Researcher: Covering a protein surface means displacing its water, and this site mixes aliphatic, aromatic and polar side chains across helices and loops. Which side chains should an antibody Fv offer in return? The target is a CesT family type III secretion system chaperone from an unclassified Shewanella.

Target sequence: MITTWLAQLGIASLNSAEDVFNITVDQGPNILFEKELGDWLMAARIGPCPRDLSQGKWLVMLQINGPFSPMAPFHITVDTAGDILLWSRISESEISLELLNLRYQALLEYYTYLDNFLYKEESTEAQVTPRTMTGSFNFV

Starting Fv: VH: DVHLQESGPGLVKPSQSLSLTCYVTGYSITFGGLWTWIRQFPGNKLEWMGYINYDGRSYYNPSLKNRISITRDTSKNQFFLKLNSVTAEDTASYYCAALFLPGLIFVLYWGQGTTLTVSS VL: QIVLTQSPAIMSASPGEKVTLTCSASSTVYDVLLYWYQQKPGSSPKLWIYSGSKLYSGVPARFSGSGSGTSYSLTISSLEAEDGASYFCHQLLLDPLTFGGGTKLEIK

Folding the sequences together gives this model.
């Protein structure tokens, strides 16, 4: 199913086994498909965890990740490298070309929303200030 | 773009059940979003009634919990409101709506609304 | 459950006047989860202000939102005839979506 869908998009995946596919969207996310116990995991890396995200923005991130969120079936997590991931599960029993197209388009939309929300909509919230280096003596 | 349209009888007698259908086009109710019923009373007050999510689970306003049912037919891309044991206090305009997160902004996309009168 | 109280319930004002509508919450609501809707007669509500102070697409610059904690307001700096509508505050905290009782703004 995934290979047929990729062919319809004109996308070649040269590093995939039958259960792993990795695609790169031009000016967009790198998307991983990984088969796990009869389900497909579809995931994209958004970027590093922001150092200075406001309490209000963190509340939004948690609320949209909740069990009754309109963003479902997409979820957000942080990997061991500290990167924010957007992911969804697709059951193999429910998978179809139509579902894949819709999940792909939705993932691209949420990727853009999250990228803007986390990295481009920075406001007057506290920023991690550069360490103040005292005098020229510290640089020598 | 998602579009929602309500349909129902317009008039219901006291103690009967009201039944409304929401016709959804432009988006599958199984792919995401919260598929919601909201009513507006003659005094302008809005009341959230409940929703059904993409996987078929429903959540209801506690004030309506014992009278309300929200269901769906995924093959027709429709969801439904049933409210039992209606009284004149249930006279209102009924909206179906979809809650989405464009730009991570919580946006309700509303139907046109349908007025339902409970009268003997 | 949070109760949102809007005052005044009905307001009349003339074009060019500054108008302020208030929304009081029974307990703290974070501003990022406090929204405002505008509704004209015969139409469904439309999102007007989100996250306490941000104008939704197409909303005129004469509108502004402010507030924090339990007290929020919507202000129209110079009223226009087209601004006659009902305005609802709305909060997105966990549990059911809650609307205020609304303020009906009438143009003299």
């Amino acid at each position: 199913m995934i290979t047929t869908w990729l062919a319809q998009l004109g996308i070649a995946s040269l590093n995939s086994a039958e259960d792993v596919f990795n695609i790169t969207v031009d000016q967009g996310p790198n998307i991983l498909f990984e088969k796990e116990l009869g389900d497909w995991l579809m995931a994209a890396r958004i970027g590093p965890c922001p150092r200075d995200l406001s309490q209000g923005k963190w509340l939004v991130m948690l609320q949209i990740n909740g069990p009754f969120s309109p963003m479902a079936p997409f979820h957000i997590t942080v990997d061991t490298a500290g990167d924010i991931l957007l992911w969804s599960r697709i059951s193999e029993s429910e998978i179809s070309l139509e579902l894949l197209n819709l999940r792909y388009q939705a993932l691209l939309e949420y990727y853009t929303y999250l990228d803007n929300f986390l990295y481009k909509e920075e406001s007057t919230e506290a920023q991690v200030t550069p360490r103040t280096m005292t005098g020229s003596f510290n640089f020598v | 773009d998602v579009h929602l349209q309500e349909s129902g009888p317009g008039l219901v007698k006291p103690s009967q059940s009201l039944s409304l259908t929401c016709y959804v086009t432009g988006y599958s109710i199984t792919f995401g979003g919260l598929w919601t019923w909201i009513r507006q009373f003659p005094g302008n007050k809005l009341e959230w009634m409940g929703y059904i999510n993409y996987d078929g689970r429903s959540y209801y306003n506690p004030s309506l919990k014992n009278r309300i049912s929200i269901t769906r037919d995924t093959s027709k891309n429709q969801f439904f409101l049933k409210l039992n044991s209606v009284t004149a206090e249930d006279t209102a305009s009924y909206y179906c709506a979809a809650l989405f997160l464009p730009g991570l902004i919580f946006v309700l996309y509303w139907g046109q609304g349908t007025t339902l009168t409970v009268s003997s | 459950q949070i109760v949102l109280t809007q005052s005044p319930a009905i307001m009349s004002a003339s074009p060019g006047e500054k108008v302020t509508l208030t929304c009081s919450a029974s307990s703290t609501v974070y501003d990022v989860l406090l929204y405002w809707y505008q509704q004209k007669p015969g139409s469904s509500p439309k999102l007007w202000i989100y996250s306490g102070s941000k104008l939704y697409s197409g909303v005129p610059a004469r509108f502004s939102g402010s507030g924090s904690g339990t007290s929020y307001s919507l202000t129209i700096s110079s009223l226009e005839a087209e601004d006659g509508a009902s305005y609802f505050c709305h909060q997105l905290l966990l549990d059911p979506l809650t609307f205020g009782g609304g303020t009906k703004l009438e143009i003299k």

Modeller: The structures here are computed, so every effect on binding is a prediction, not a measurement. Numbering is sequential along each chain. Binder residues carry VH or VL; unprefixed residues belong to the target.

Researcher: Could VH p.Phe31Tyr with VH p.Tyr59Leu give a tighter hold?

Modeller: Yes, a tighter predicted hold, making this the incumbent. In CDR-H1, VH Tyr31 keeps the Leu102 contact and trades packing on Leu99 for a hydrogen bond to Glu98, which phenylalanine cannot make. In CDR-H2, VH Leu59 packs against Phe68, where tyrosine had no steady contact. Either could help.

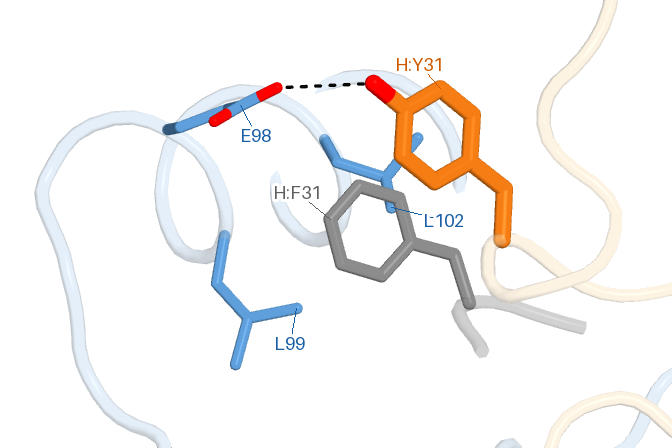
VH p.Phe31Tyr beside Glu98, Leu99 and Leu102, with the old side chain gray, the new one orange and target residues blue. In every panel, a dashed line is a polar contact in that particular model; the discussion ignores those that don't recur across predictions.

Researcher: Claim: VH p.Pro102Asn with VH p.Leu104Arg beats the incumbent. Agree or disagree?

Modeller: Disagree; it is predicted to bind worse. In CDR-H3, VH Leu104 nestles among Ile64, Tyr110, Tyr113, Leu114 and Phe117. Arginine only grazes Tyr113 and Glu125, and the pose shifts, suggesting that charge suits this hydrophobic patch poorly. VH 102 stays peripheral.

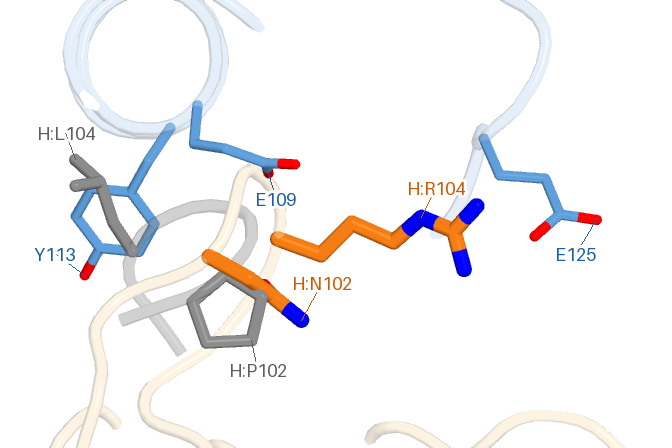
VH p.Leu104Arg and p.Pro102Asn near Glu109, Tyr113 and Glu125, with the old binder overlaid on the new pose.

Researcher: Would VH p.Leu59Tyr, VH p.Tyr109Gly, VL p.Leu55Asn and VL p.Leu93Tyr together gain or lose affinity?

Modeller: They likely lose a great deal. No reliable pose emerges, so the cause is unclear. Of the replaced residues, only VH Leu59 has a firm contact, with Phe68.

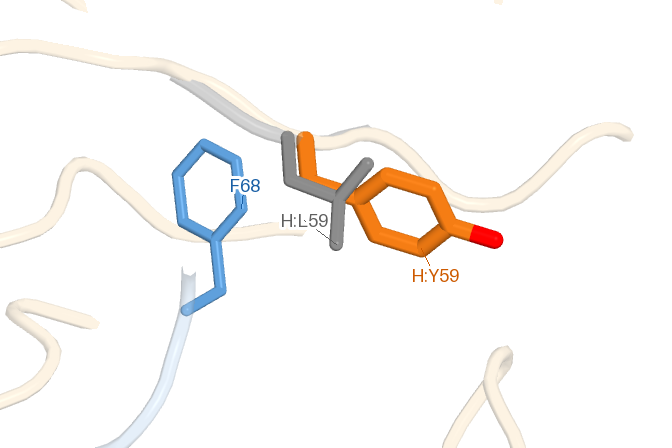
VH p.Leu59Tyr near Phe68, overlaid on the earlier pose.

Researcher: Could VH p.Leu104Asp with VL p.Tyr50Trp tighten the hold?

Modeller: No, the predicted hold is far looser. Aspartate hydrogen-bonds to Asn116 but abandons leucine's hydrophobic patch, probably a poor exchange, and the pose moves. Framework position VL 50 makes no steady contact either way.

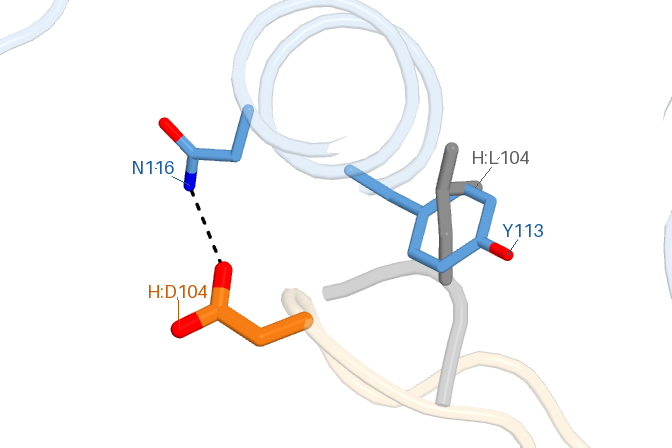
VH p.Leu104Asp near Tyr113 and Asn116, with the old binder overlaid on the new pose.

Researcher: Claim: VH p.Phe100Met with VH p.Gly103Asp makes a better binder.

Modeller: Disagree; predicted binding is worse. VH 100 still only brushes Pro70, while VH Asp103 now packs against Tyr113 and the pose shifts. Losing glycine's flexibility or placing charge beside a ring may outweigh that contact.

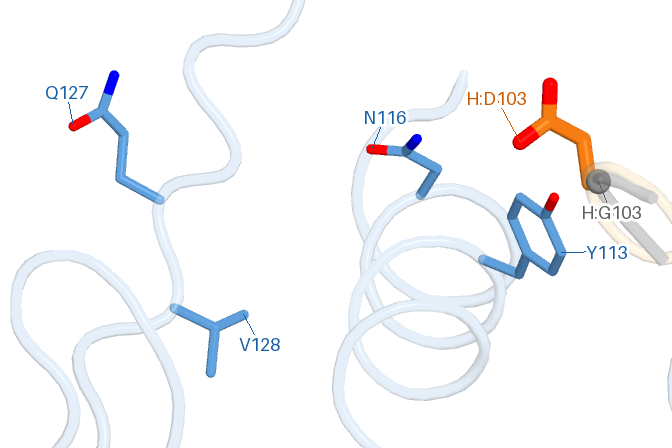
VH p.Gly103Asp near Tyr113, Asn116, Gln127 and Val128.

Researcher: Assess the affinity of VH p.Leu101Met with VL p.Tyr30Val.

Modeller: It is likely to fall sharply. Methionine keeps Ile64 and Pro70 but loses Met71, and in CDR-L1 the smaller VL Val30 touches Gly56 instead of Leu59. In the shifted pose, VH Leu104 and VH Phe106 both leave Ile64. A new salt bridge from VL Lys54 to Glu121 apparently cannot compensate.

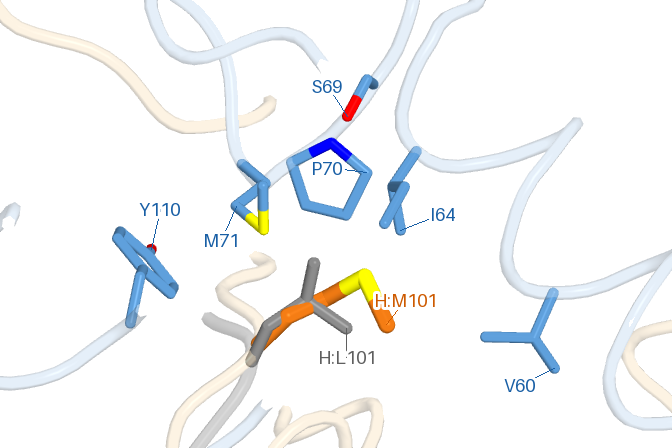
VH p.Leu101Met near Ile64, Pro70, Met71 and Tyr110.

Researcher: Could VH p.Leu101Tyr with VH p.Pro102Val grip more tightly?

Modeller: No, the predicted grip is far looser, with no dependable pose. Tyrosine may crowd leucine's space between Ile64, Pro70 and Met71, or losing proline may loosen the loop.

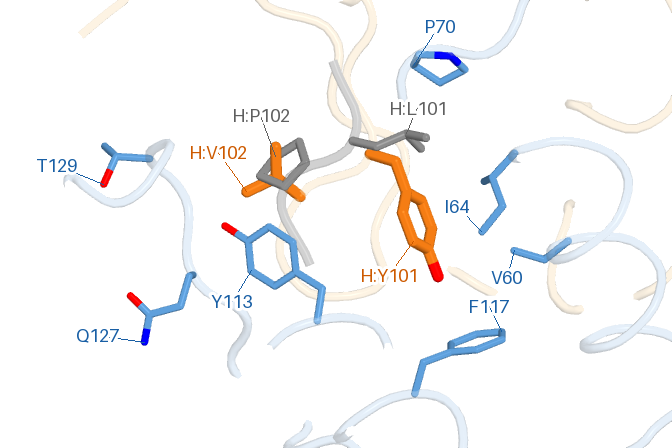
VH p.Leu101Tyr and p.Pro102Val near Ile64, Pro70 and Tyr113.

Researcher: Claim: VH p.Ser58Ala with VL p.Tyr56Ala improves binding.

Modeller: Disagree; the prediction is about equal, so the incumbent stays. VH 58 only skims Phe68 and VL 56 has no steady contact, before or after. The pose adjusts and VL Tyr30 hydrogen-bonds to Gln55, without evident net benefit.

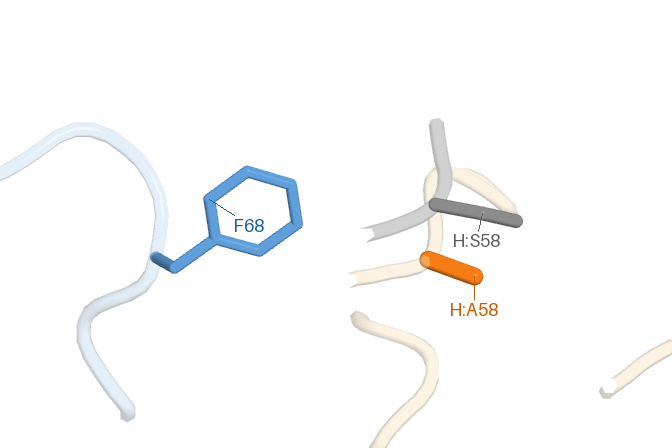
VH p.Ser58Ala beside Phe68.

Researcher: Does VH p.Tyr54Phe with VH p.Pro102Ile gain or lose affinity?

Modeller: It likely loses heavily, and the contacts don't say why. The VH 54 ring still rests on Ala72 and Pro73, and VH 102 still grazes Tyr113. Every replacement of VH Pro102 so far fares worse, so its rigidity may matter, though it never changes alone.

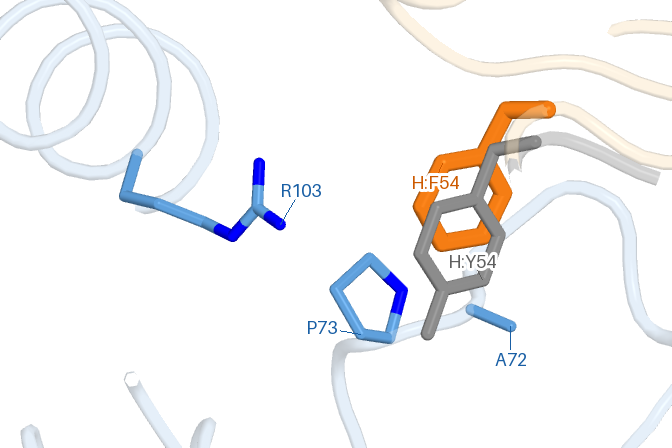
VH p.Tyr54Phe beside Ala72, Pro73 and Arg103.

Researcher: Could VH p.Leu99Phe with VL p.Tyr50Leu strengthen the hold?

Modeller: No, the modelled hold is much weaker, and the pose is uncertain. VH Leu99 packs on Pro70, where a ring may be too bulky. VL Tyr50 lacks steady target contact but could support the binder's loops.

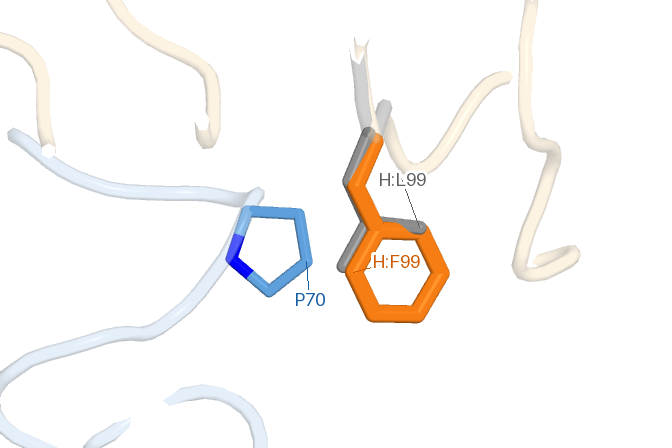
VH p.Leu99Phe beside Pro70.

Researcher: Claim: VH p.Phe100Gln with VH p.Leu101Ile outperforms the incumbent.

Modeller: Disagree; predicted binding is far worse. Isoleucine keeps Ile64, Pro70 and Met71 and adds Tyr110, while VH 100 still brushes Pro70, so the contacts don't explain it. Branching next to the backbone, or losing the phenyl ring, might disturb CDR-H3.

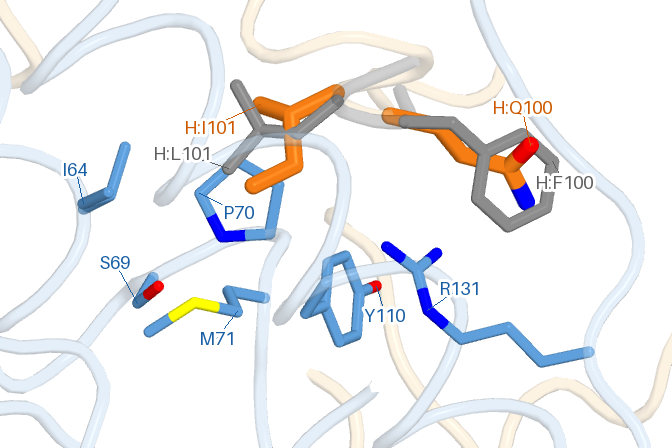
VH p.Leu101Ile and p.Phe100Gln near Ile64, Pro70, Met71 and Tyr110.

Researcher: Assess VH p.Gly33Ala, VH p.Ile105Val, VL p.Tyr56Ala and VL p.Pro96Gln together.

Modeller: They likely gain affinity, and this candidate becomes the incumbent. Where glycine only grazed Pro70, VH Ala33 forms a backbone-to-backbone hydrogen bond with it, perhaps because alanine restricts the loop. The other positions have no steady contact, and the shifted pose costs VL Leu92 its backbone bond to Gln63. No single mutation can take the credit.

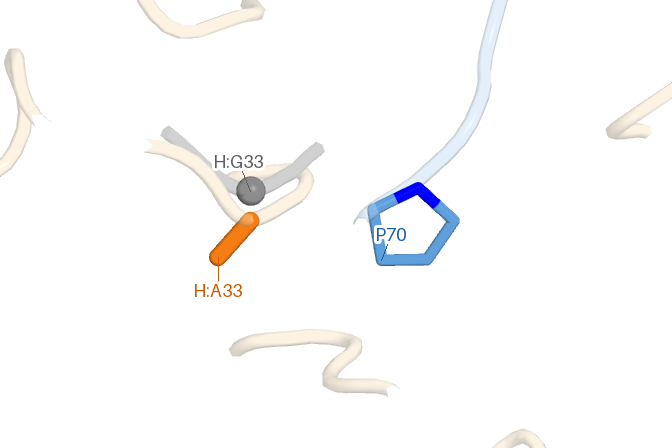
VH p.Gly33Ala beside Pro70.

Researcher: Could VH p.Gly26Arg with VH p.Val107Gln tighten the hold?

Modeller: No, the predicted hold is looser. Faint contacts with Met133 and Val128, respectively, disappear as the pose shifts. VL Leu92 and VL Leu94 gain backbone hydrogen bonds to Gln63, so contacts alone explain little.

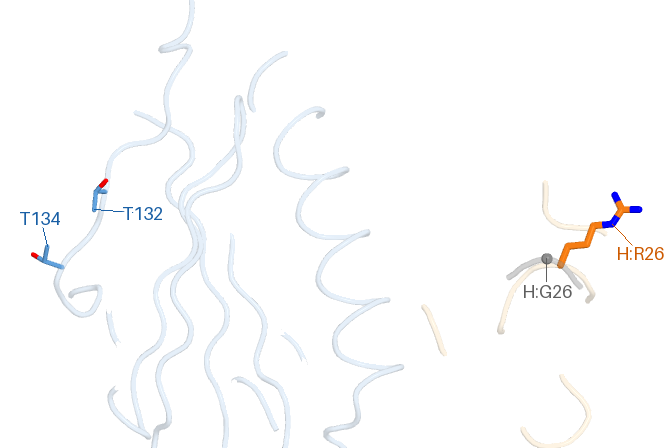
VH p.Gly26Arg near Thr132 and Thr134.

Researcher: Claim: VH p.Gly26Arg with VH p.Tyr31Leu binds better.

Modeller: Disagree; it is predicted to be about equal and is not kept. Leucine covers Leu102 as tyrosine does, and arginine merely brushes Phe137 and Asn138. That tolerance casts suspicion on VH p.Val107Gln in the previous candidate.

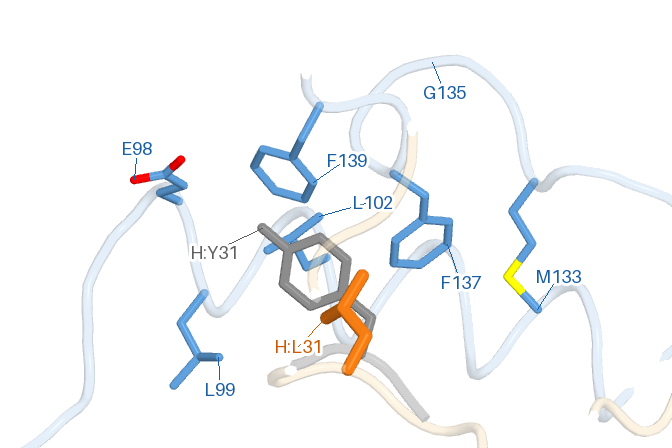
VH p.Tyr31Leu near Glu98, Leu99, Leu102 and Phe137.

Researcher: Is VH p.Tyr51Asp with VL p.Leu92Pro likely to gain or lose affinity?

Modeller: Likely to gain, giving a new incumbent. VH Tyr51 no longer has steady target contact by this stage, and neither new residue makes any. However, VL Leu93 now packs on Gln63, the VL Leu94 backbone hydrogen-bonds to it, and VH Phe106 reaches Val60. Proline may preshape CDR-L3, though the aspartate could also contribute.

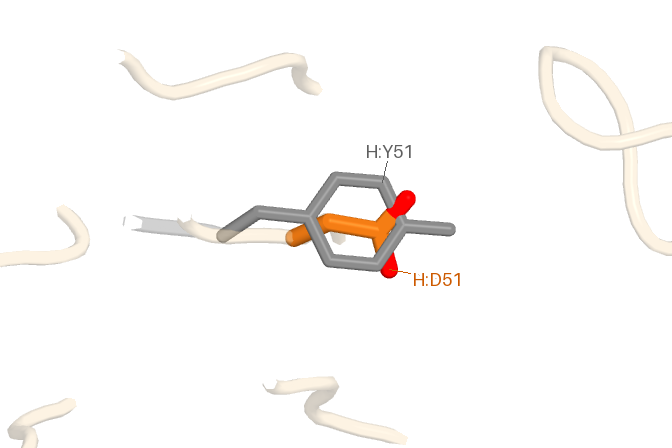
VH p.Tyr51Asp, with no target residue close enough to draw.

Researcher: Could VH p.Leu104Lys with VL p.Tyr50Phe hold more tightly?

Modeller: No, the predicted hold is far looser. Lysine leaves the hydrophobic patch and just grazes Tyr113. The pose shifts and VH Leu101 loses Tyr110, although VL Phe50 picks up Thr124. As with arginine and aspartate, the cost of burying charge is a plausible cause.

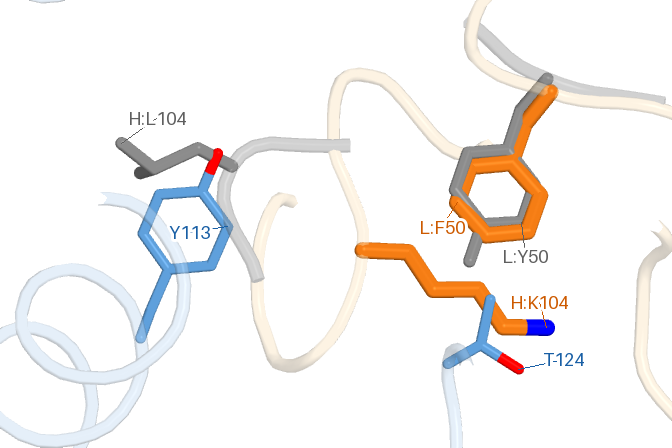
VH p.Leu104Lys and VL p.Tyr50Phe near Tyr113 and Thr124, with the old binder overlaid on the new pose.

Researcher: Claim: VH p.Leu34Ile with VL p.Leu93Phe beats the incumbent.

Modeller: Disagree; it is expected to bind worse. VH 34 still covers Phe68, Ser69 and Pro70, and VL 93 still meets Gln63. Yet VL Leu94 loses its bond to Gln63 and VH Phe106 leaves Val60, suggesting that the new shapes displace their neighbors.

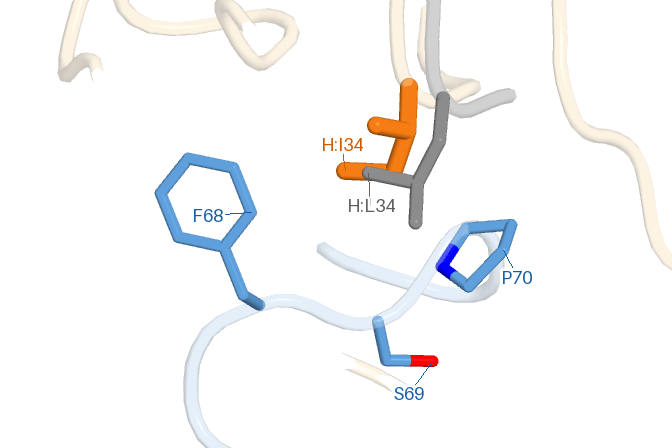
VH p.Leu34Ile beside Phe68, Ser69 and Pro70.

Researcher: Which design is best overall?

Modeller: The incumbent, which has a confidently modelled interface and is predicted to bind far better than the start. It carries VH p.Phe31Tyr, p.Gly33Ala, p.Tyr51Asp, p.Tyr59Leu and p.Ile105Val, plus VL p.Tyr56Ala, p.Leu92Pro and p.Pro96Gln.

Final Fv: VH: DVHLQESGPGLVKPSQSLSLTCYVTGYSITYGALWTWIRQFPGNKLEWMGDINYDGRSLYNPSLKNRISITRDTSKNQFFLKLNSVTAEDTASYYCAALFLPGLVFVLYWGQGTTLTVSS VL: QIVLTQSPAIMSASPGEKVTLTCSASSTVYDVLLYWYQQKPGSSPKLWIYSGSKLASGVPARFSGSGSGTSYSLTISSLEAEDGASYFCHQPLLDQLTFGGGTKLEIK

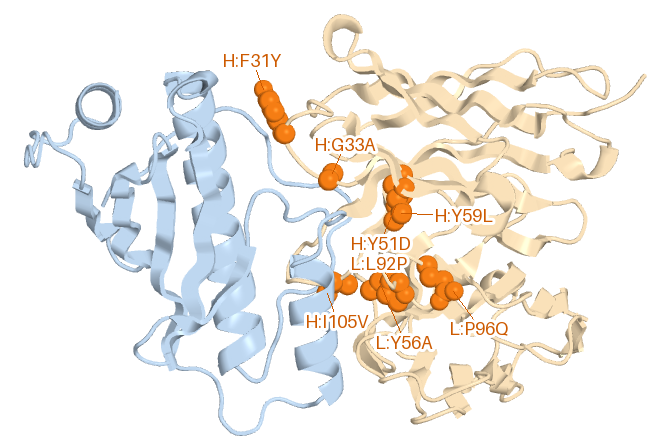
The final complex, with the target pale blue, the binder pale orange and side chains that differ from the start as orange spheres.

Researcher: What does this target want from a binder?

Modeller: The predictions favor a closely fitted hydrophobic center: leucines at VH 101 and VH 104 against Ile64, Tyr110 and their neighbors, with VH Phe106 spanning Val60 and Ile64. The loop from Phe68 to Pro73 takes leucines at VH 34, 59 and 99, a ring at VH 54 and a backbone hydrogen bond from VH Ala33. VL Tyr30 covers Gln55 and Leu59, while VL Leu93 and the VL Leu94 backbone engage Gln63. At VH 31, tyrosine or leucine appears to serve.

They disfavor charge at VH 104, reshaping VH Leu101, enlarging VH Leu99, and replacing VH Phe100, VH Pro102 or VL Tyr50. Each warning rests on combined mutations, so the blame at any one position remains an inference.